TusB is a small subunit of a bacterial sulfurtransferase complex, and the target here comes from an unclassified Neptuniibacter.

Target sequence: MILHLLNKSHNNTQLLNRMLASVKEKDTVLVIEDGVYAALSANASLFSDLPESCKLFALEPDVSARGITDKLSTRFTLATDEQFVELSCKMNKVVSWF

The site spans a helix and a neighbouring strand near the target's C-terminus, with charged residues around its rim. The binder is a nanobody, numbered sequentially rather than by an antibody scheme.

Starting design: QVQLVESGGGLVQAGGSLRLSCAASRRLSSFYAVAWFRQAPGKEREFVAKIRIRSGSTTYGDSVKGRFTISRDNAEYLVYLQMDSLKPEDTAVYYCAAFAWYPVPDPGELYHYWGQGTQVTVSS

Structure prediction before any mutation:
């Protein structure tokens, strides 16, 4: 089980596609910083091919700072900074797509 | 291979102030972020504050917002937690945590490191 961090927007399509190709069953994706734009409802189709066992999170402070809290896809759950740390401790590895 | 050492804990009366320090064995520029967490006996670990090293951006837990301030020193080895208007419910062991980002191999990896903690006790 791997935690995948993405800090760039979905406009960096090569980086996003490389991450998506690496995501396996029971992995978790956490979008942070500008990566939270990938979690917008308008972008939901970008994640449609991921296994159902994969969890998708957006870091709440980064979402709030950008004013997009009420525009997120239902595929994504907001995560607090404590939940970020909890995930990083629970997962076997933390891979950063920065 | 990263060591974090907290200091500055102790006993303080409610309404008082305390400043915690986190000393890192590496320059802070090698970290993505440094954070403070706390844990009271029988309770879950609670997020207190985080500073992102490159941007200087800070975030705070709701229970401490407006009372606590995270900062770093100019020498780039120390992170501070200034705690003002302390309440008995702030009593806990306070832990410093650091997140180091290594850009190779590609994709990079993020590691977390923890200090051993420092006790803060706020008497009523």
């Amino acid at each position: 089980m791997i935690l995948h961090l993405l800090n760039k927007s979905h406009n960096n399509t090569q980086l996003l596609n490389r991450m998506l190709a690496s995501v396996k069953e029971k992995d978790t994706v956490l979008v942070i910083e500008d990566g939270v734009y990938a979690a917008l409802s308008a972008n939901a189709s970008l994640f449609s091919d991921l296994p159902e066992s994969c969890k998708l999170f957006a870091l709440e402070p980064d979402v709030s700072a950008r004013g997009i809290t009420d525009k997120l896809s239902t595929r994504f759950t907001l995560a607090t900074d404590e939940q970020f740390v909890e995930l990083s401790c629970k997962m076997n590895k933390v891979v950063s797509w920065f | 291979q990263v060591q974090l050492v907290e200091s500055g804990g102790g006993l303080v009366q409610a309404g008082g102030s305390l400043r915690l320090s986190c000393a890192a064995s590496r320059r802070l520029s090698s970290f993505y972020a440094v954070a403070w967490f706390r844990q009271a006996p029988g309770k879950e670990r609670e997020f207190v504050a985080k500073i992102r090293i490159r941007s200087g951006s800070t975030t705070y837990g709701d229970s401490v917002k407006g009372r606590f301030t995270i900062s770093r020193d100019n020498a780039e080895y120390l992170v501070y937690l200034q705690m003002d208007s302390l309440k008995p419910e702030d009593t806990a062991v306070y832990y410093c945590a650091a997140f180091a980002w290594y850009p190779v191999p590609d994709p990079g990896e993020l590691y977390h490191y923890w200090g051993q903690g420092t006790q803060v006790t706020v008497s009523s």

All structures and effects come from comparing computed models, not from measurement.

At the start, the binder's framework residues F37, F47 and W114 rest on the target helix that carries D81, F84, V85, S88 and C89. CDR3 follows the target segment from K93 to F98. In CDR1, Y32 hydrogen-bonds to target E33, while K50 and R52 of CDR2 form salt bridges to the acidic part of the rim.

The first mutation, H112L in CDR3, is predicted to make the nanobody bind far better. The histidine lay against target C89, whereas the leucine only grazes V85, S88 and C89. Nearby, binder F99 gains contact with target S88, and binder L110 with target S96. Since leucine itself touches so little, the benefit may come from letting its neighbours settle. This variant becomes the working design, on which further mutations are made until another surpasses it.

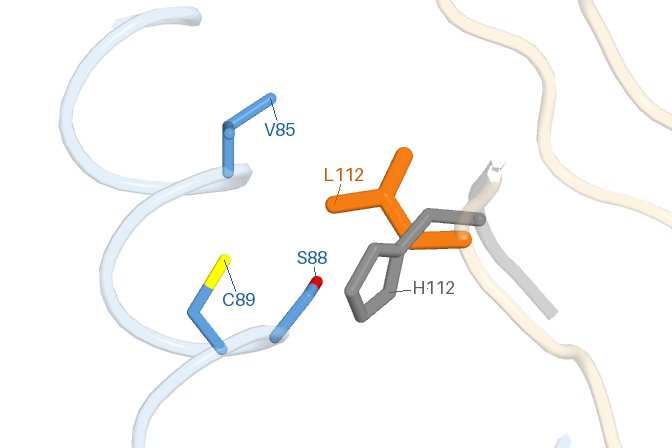
H112L is shown with the old side chain in gray, the new one in orange, and target V85, S88 and C89 in blue. The close-ups each come from a single predicted structure, whose polar contacts are dashed; the discussion ignores those that don't recur across predictions.

For F99I with L112Y, predicted binding is far lower. Binder F99 had been pressing against target F84 and S88, and the variant can no longer be placed reliably on the target. Losing an aromatic face at 99 or crowding the helix at 112 could each be responsible.

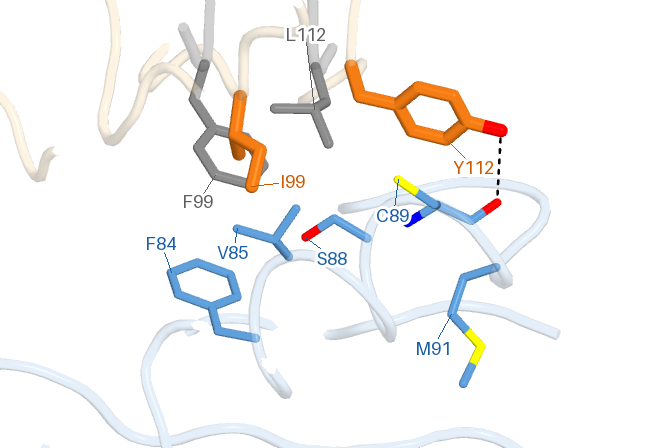
F99I and L112Y appear with target F84, V85, S88, C89 and M91.

The computation places L110D far below the working design. The leucine touched target V94 and S96 and shared a backbone hydrogen bond with V94. The aspartate finds no lasting partner, the pose shifts, and binder G108 loses its backbone pairing with target S96. In this setting, a charge seems a poor substitute for nonpolar packing along the strand.

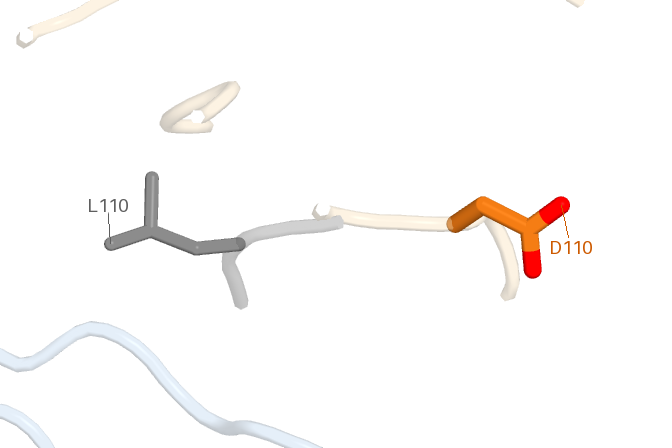
L110D is shown with the old binder laid onto the new pose and no target residue near enough to draw.

Together, Y32W and G108R are predicted to weaken binding. Tryptophan retains the contacts with target I32 and F98 and adds F84, but gives up the tyrosine's hydrogen bond to E33. Arginine preserves the backbone bonds that glycine made to target S96. The missing hydroxyl is a plausible cause, though a cost from the bulky arginine cannot be excluded.

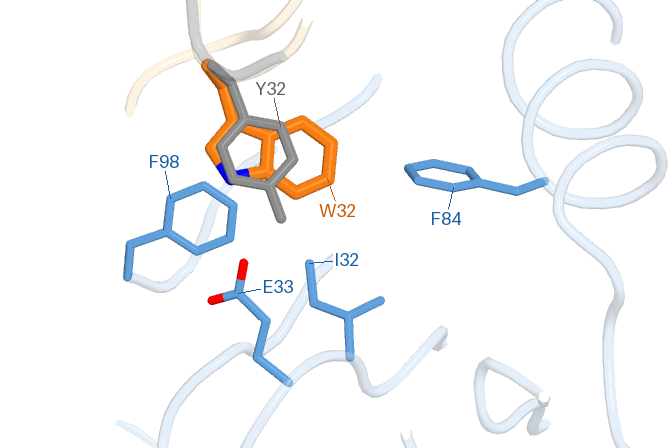
Y32W is drawn beside target I32, E33, F84 and F98.

Combining F99W with L110D makes the nanobody bind better in the prediction. The tryptophan covers target F84, V85 and S88 and hydrogen-bonds to S88, as a phenylalanine side chain cannot. Aspartate now lies against target K93 and bonds to the backbone of V94. The pose shifts, bringing binder F37 onto target C89 and binder F47 onto target V85, while binder Y32 loses its hydrogen bond to target E33.

Because L110D alone was so costly on the same background, F99W is what turns the result around, perhaps by favoring a pose in which the aspartate has partners. Both mutations join H112L in the working design.

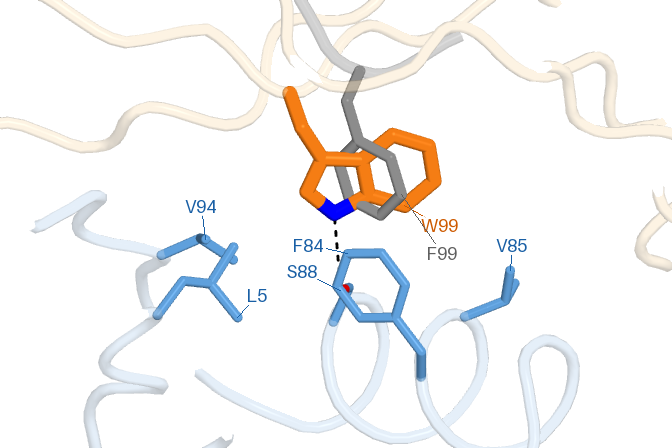
F99W is shown among target L5, F84, V85, S88 and V94.

For R54D, G108S and E109V together, modelled binding is lower. Binder R54 formed a salt bridge with target E33, and aspartate puts a like charge there instead. Position 108 keeps its backbone bond to target K93, and position 109 still only skims the strand. Repulsion is the most visible explanation, although this variant does not isolate it.

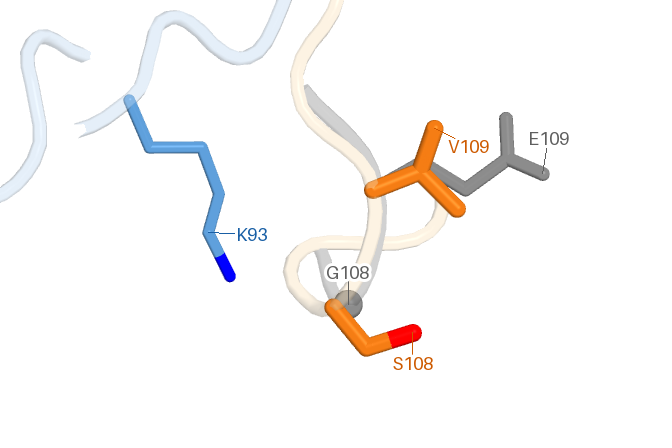
E109V and G108S are drawn with target K93.

Modelling puts W99S far below the working design. Serine is too short to replace the broad ring system lying across target F84, V85 and S88, and no dependable pose emerges. This single mutation supports the view that binder W99 is an anchor on the helix.

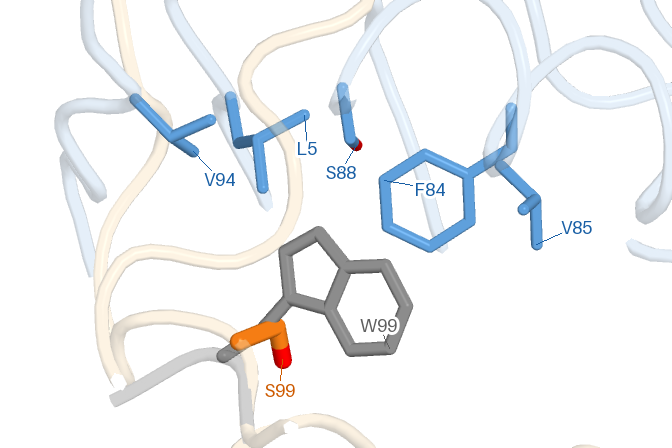
W99S is laid onto the earlier design's pose, near target L5, F84, V85, S88 and V94.

The combination of P103Q, V104I and Y111F is expected to weaken binding greatly. Binder P103 and V104 made only glancing contact with target F98 and R18, respectively. Binder Y111 was more engaged, pairing its backbone with target V94 and resting on V95 and S96. The variant has no well-defined pose, so this result alone cannot divide the loss among the mutations.

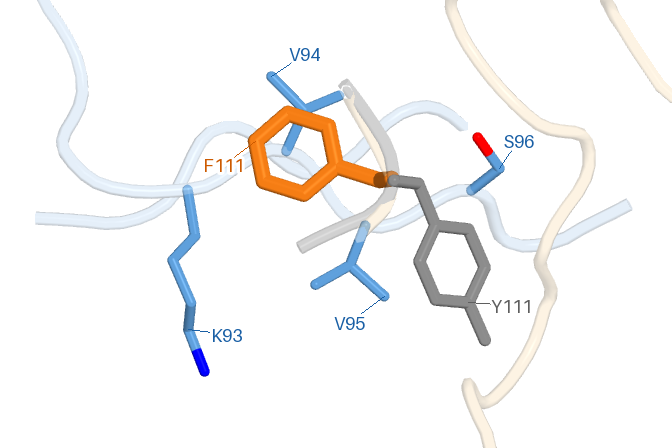
Y111F is laid onto the earlier design's pose beside target K93, V94, V95 and S96.

Y32F makes the modelled nanobody bind worse. The ring still meets target I32, F84 and F98, but contact with E33 disappears, and a new hydrogen bond from binder T59 to target D81 does not compensate. Tyrosine's polar tip probably suits this boundary between nonpolar and acidic surface, even without its earlier hydrogen bond.

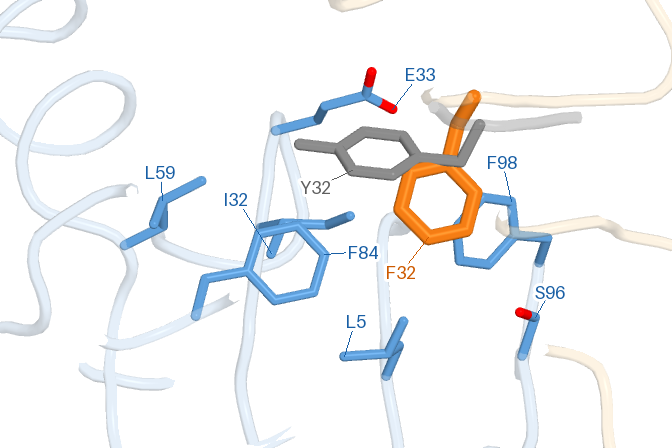
Y32F appears with target residues including I32, E33, F84 and F98.

With Y32D, P105R and Y111E, predicted binding is much lower. Both tyrosines give way to acids, one of them beside the acidic target E33. Also replaced is a proline that lay on target W97 and bonded through its backbone to R18. The model finds no convincing placement, and any of these losses of packing could contribute.

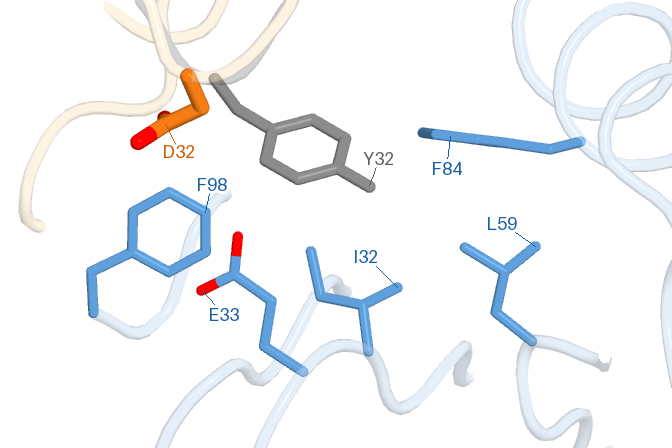
Y32D is shown with target I32, E33, L59, F84 and F98.

On its own, Y111F ranks far below the working design in the prediction. Only a hydroxyl is removed, yet the pose becomes uncertain. Phenylalanine should be able to retain both the backbone pairing with target V94 and the packing on V95 and S96, so the contacts do not explain the loss. This mutation could nevertheless account for the earlier result with P103Q and V104I.

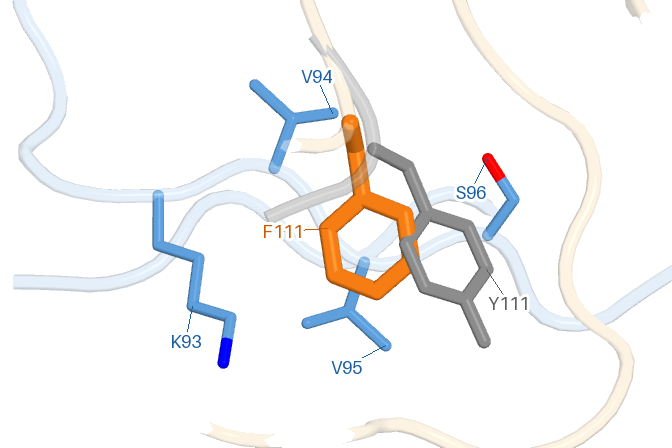
Y111F is drawn against target K93, V94, V95 and S96.

D110A sharply weakens computed binding. The aspartate's contact with target K93 is lost, and alanine instead touches V94 and pairs with its backbone, much as the original leucine did. The pose shifts, taking binder F37 off target C89 and binder F47 and K50 off target V85. With W99 present, aspartate appears to help hold the arrangement that seats these residues on the helix.

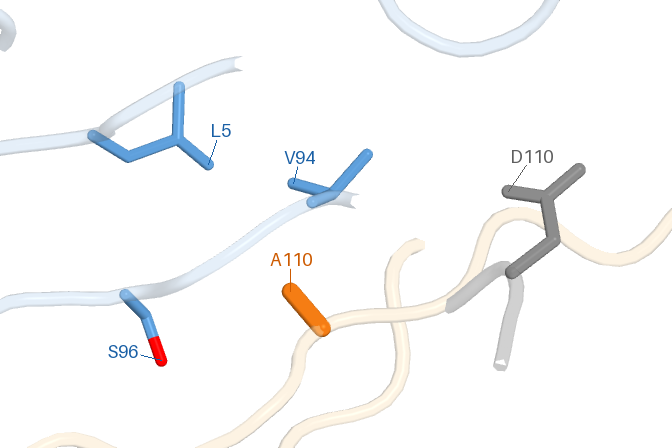
D110A is shown with the old binder laid onto the new pose, near target L5, V94 and S96.

Y32W alone is predicted to make the nanobody bind worse. The larger ring keeps target I32, F84 and F98 and reaches L5, but loses E33, and the salt bridge from binder R54 to target E33 also goes. As with phenylalanine, an aromatic ring seems insufficient without tyrosine's fit at the polar edge.

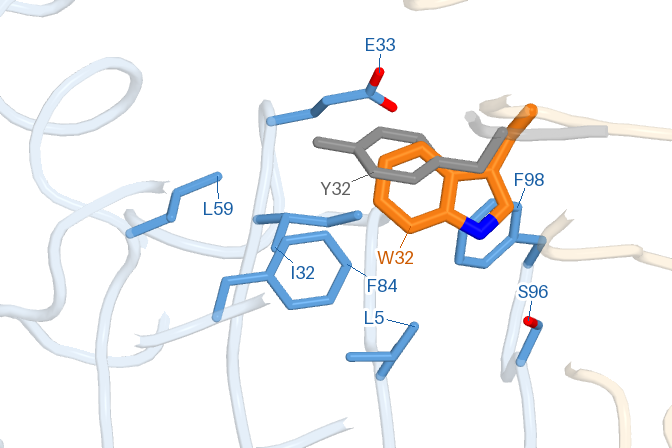
Y32W is shown among target residues including L5, I32, E33, F84 and F98.

For R52G, P107T and L112V, expected binding is far lower. Binder R52 bridged to target E33 and D62. Binder P107 lay on target W97 with a backbone bond to K93, and binder L112 had settled against target S88 and V94. No trustworthy pose remains, leaving the effects of lost charge, a looser loop and a shorter side chain unresolved.

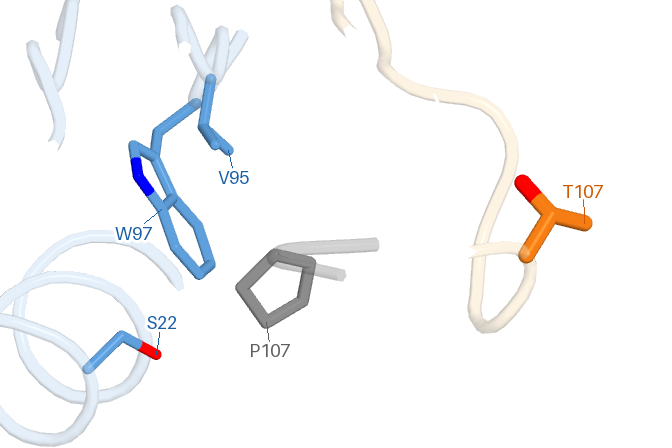
P107T is laid onto the earlier design's pose beside target S22, V95 and W97.

The model ranks P105L with G108D far below the working design. The proline engaged target W97 and R18, and the glycine backbone bonded to target K93, but the variant cannot be positioned with confidence. Proline restricts a backbone while glycine permits unusual turns, so either replacement may disturb the shape of CDR3.

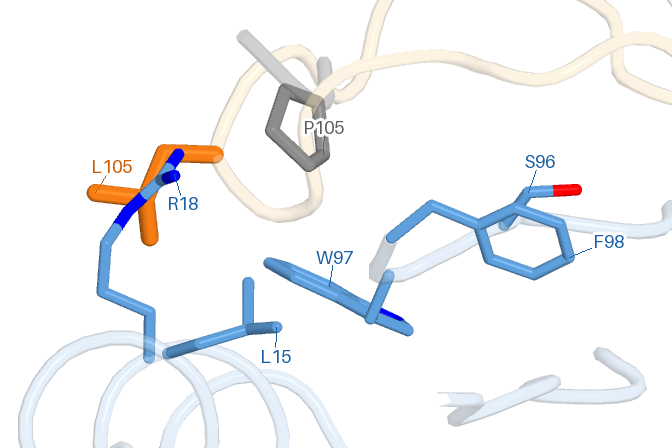
P105L is laid onto the earlier design's pose near target L15, R18, S96, W97 and F98.

R54S leaves predicted binding about as it is. The salt bridge to target E33 dwindles to a faint contact, while binder T59 gains a hydrogen bond to target D81. The bridge thus appears dispensable, perhaps because pairing charges barely repays the cost of taking them out of water. The mutation is not carried forward.

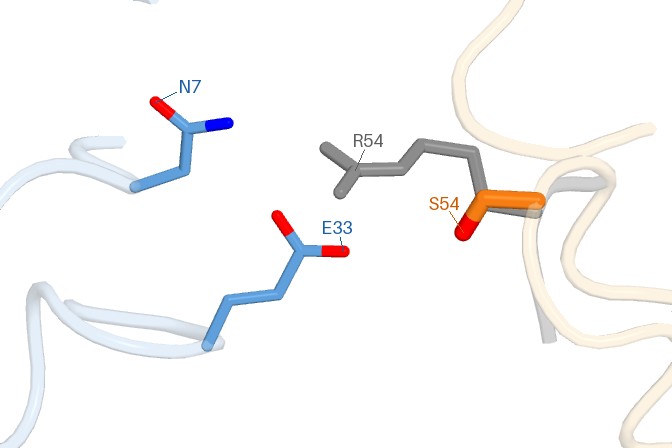
R54S is drawn with target N7 and E33.

R52N, R54N and G108S together are predicted to make the nanobody bind better. The arginines' salt bridges to target E33 and D62 vanish, and neither asparagine makes a persistent contact. Serine keeps the backbone bond to target K93. Binder T59 bonds to target D81, but it also did so in variants that brought no gain. The contacts therefore do not explain the improvement, and no single mutation can claim it. All three are kept.

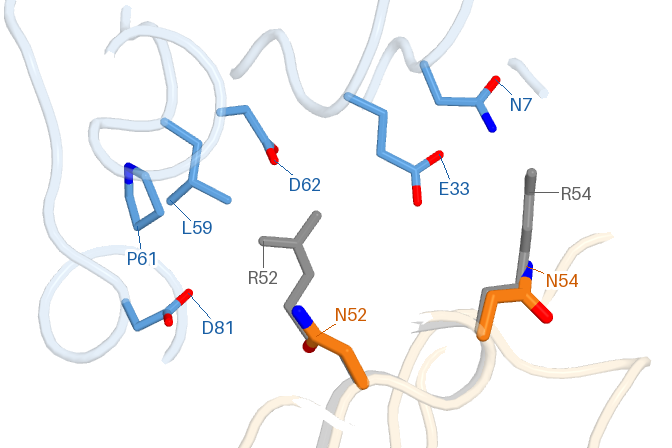
R52N and R54N appear with target N7, E33, L59, P61, D62 and D81.

The best design overall carries R52N, R54N, F99W, G108S, L110D and H112L. Its interface is modelled with confidence, and it is predicted to bind far better than the starting nanobody.

Final design: QVQLVESGGGLVQAGGSLRLSCAASRRLSSFYAVAWFRQAPGKEREFVAKININSGSTTYGDSVKGRFTISRDNAEYLVYLQMDSLKPEDTAVYYCAAWAWYPVPDPSEDYLYWGQGTQVTVSS

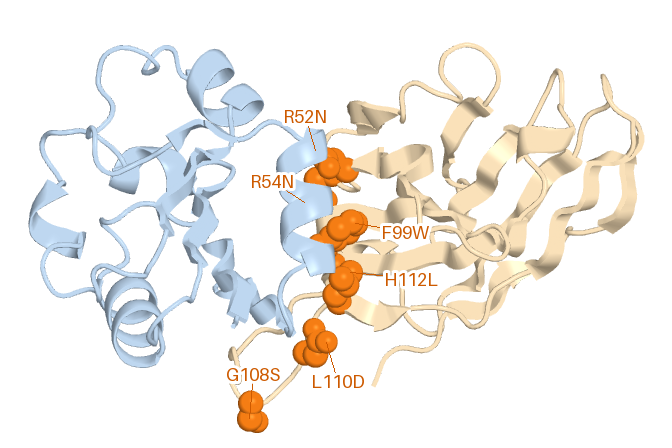
The whole final complex has the target in pale blue and the binder in pale orange, with side chains that differ from the start as orange spheres.

The predictions favor a binder that covers the target's helix with nonpolar side chains and follows its strand with backbone hydrogen bonds. On the helix, this means tryptophan at binder position 99, spanning target F84, V85 and S88, supported by the framework aromatics and by leucine rather than histidine at binder position 112. On the strand, it means tyrosine at binder position 111 and, provided W99 is present, aspartate at 110. Binder position 32 does best as tyrosine, which reaches both the target's nonpolar patch and E33.

The changes to avoid are shrinking binder W99 or D110, removing the hydroxyl of Y32 or Y111, and enlarging Y32. Binder P105 and P107, which lie on target W97, are prudent to keep, though they were changed only alongside other residues. At binder positions 52 and 54, neutral polar side chains serve well without salt bridges, while an acid facing target E33 is probably unfavorable.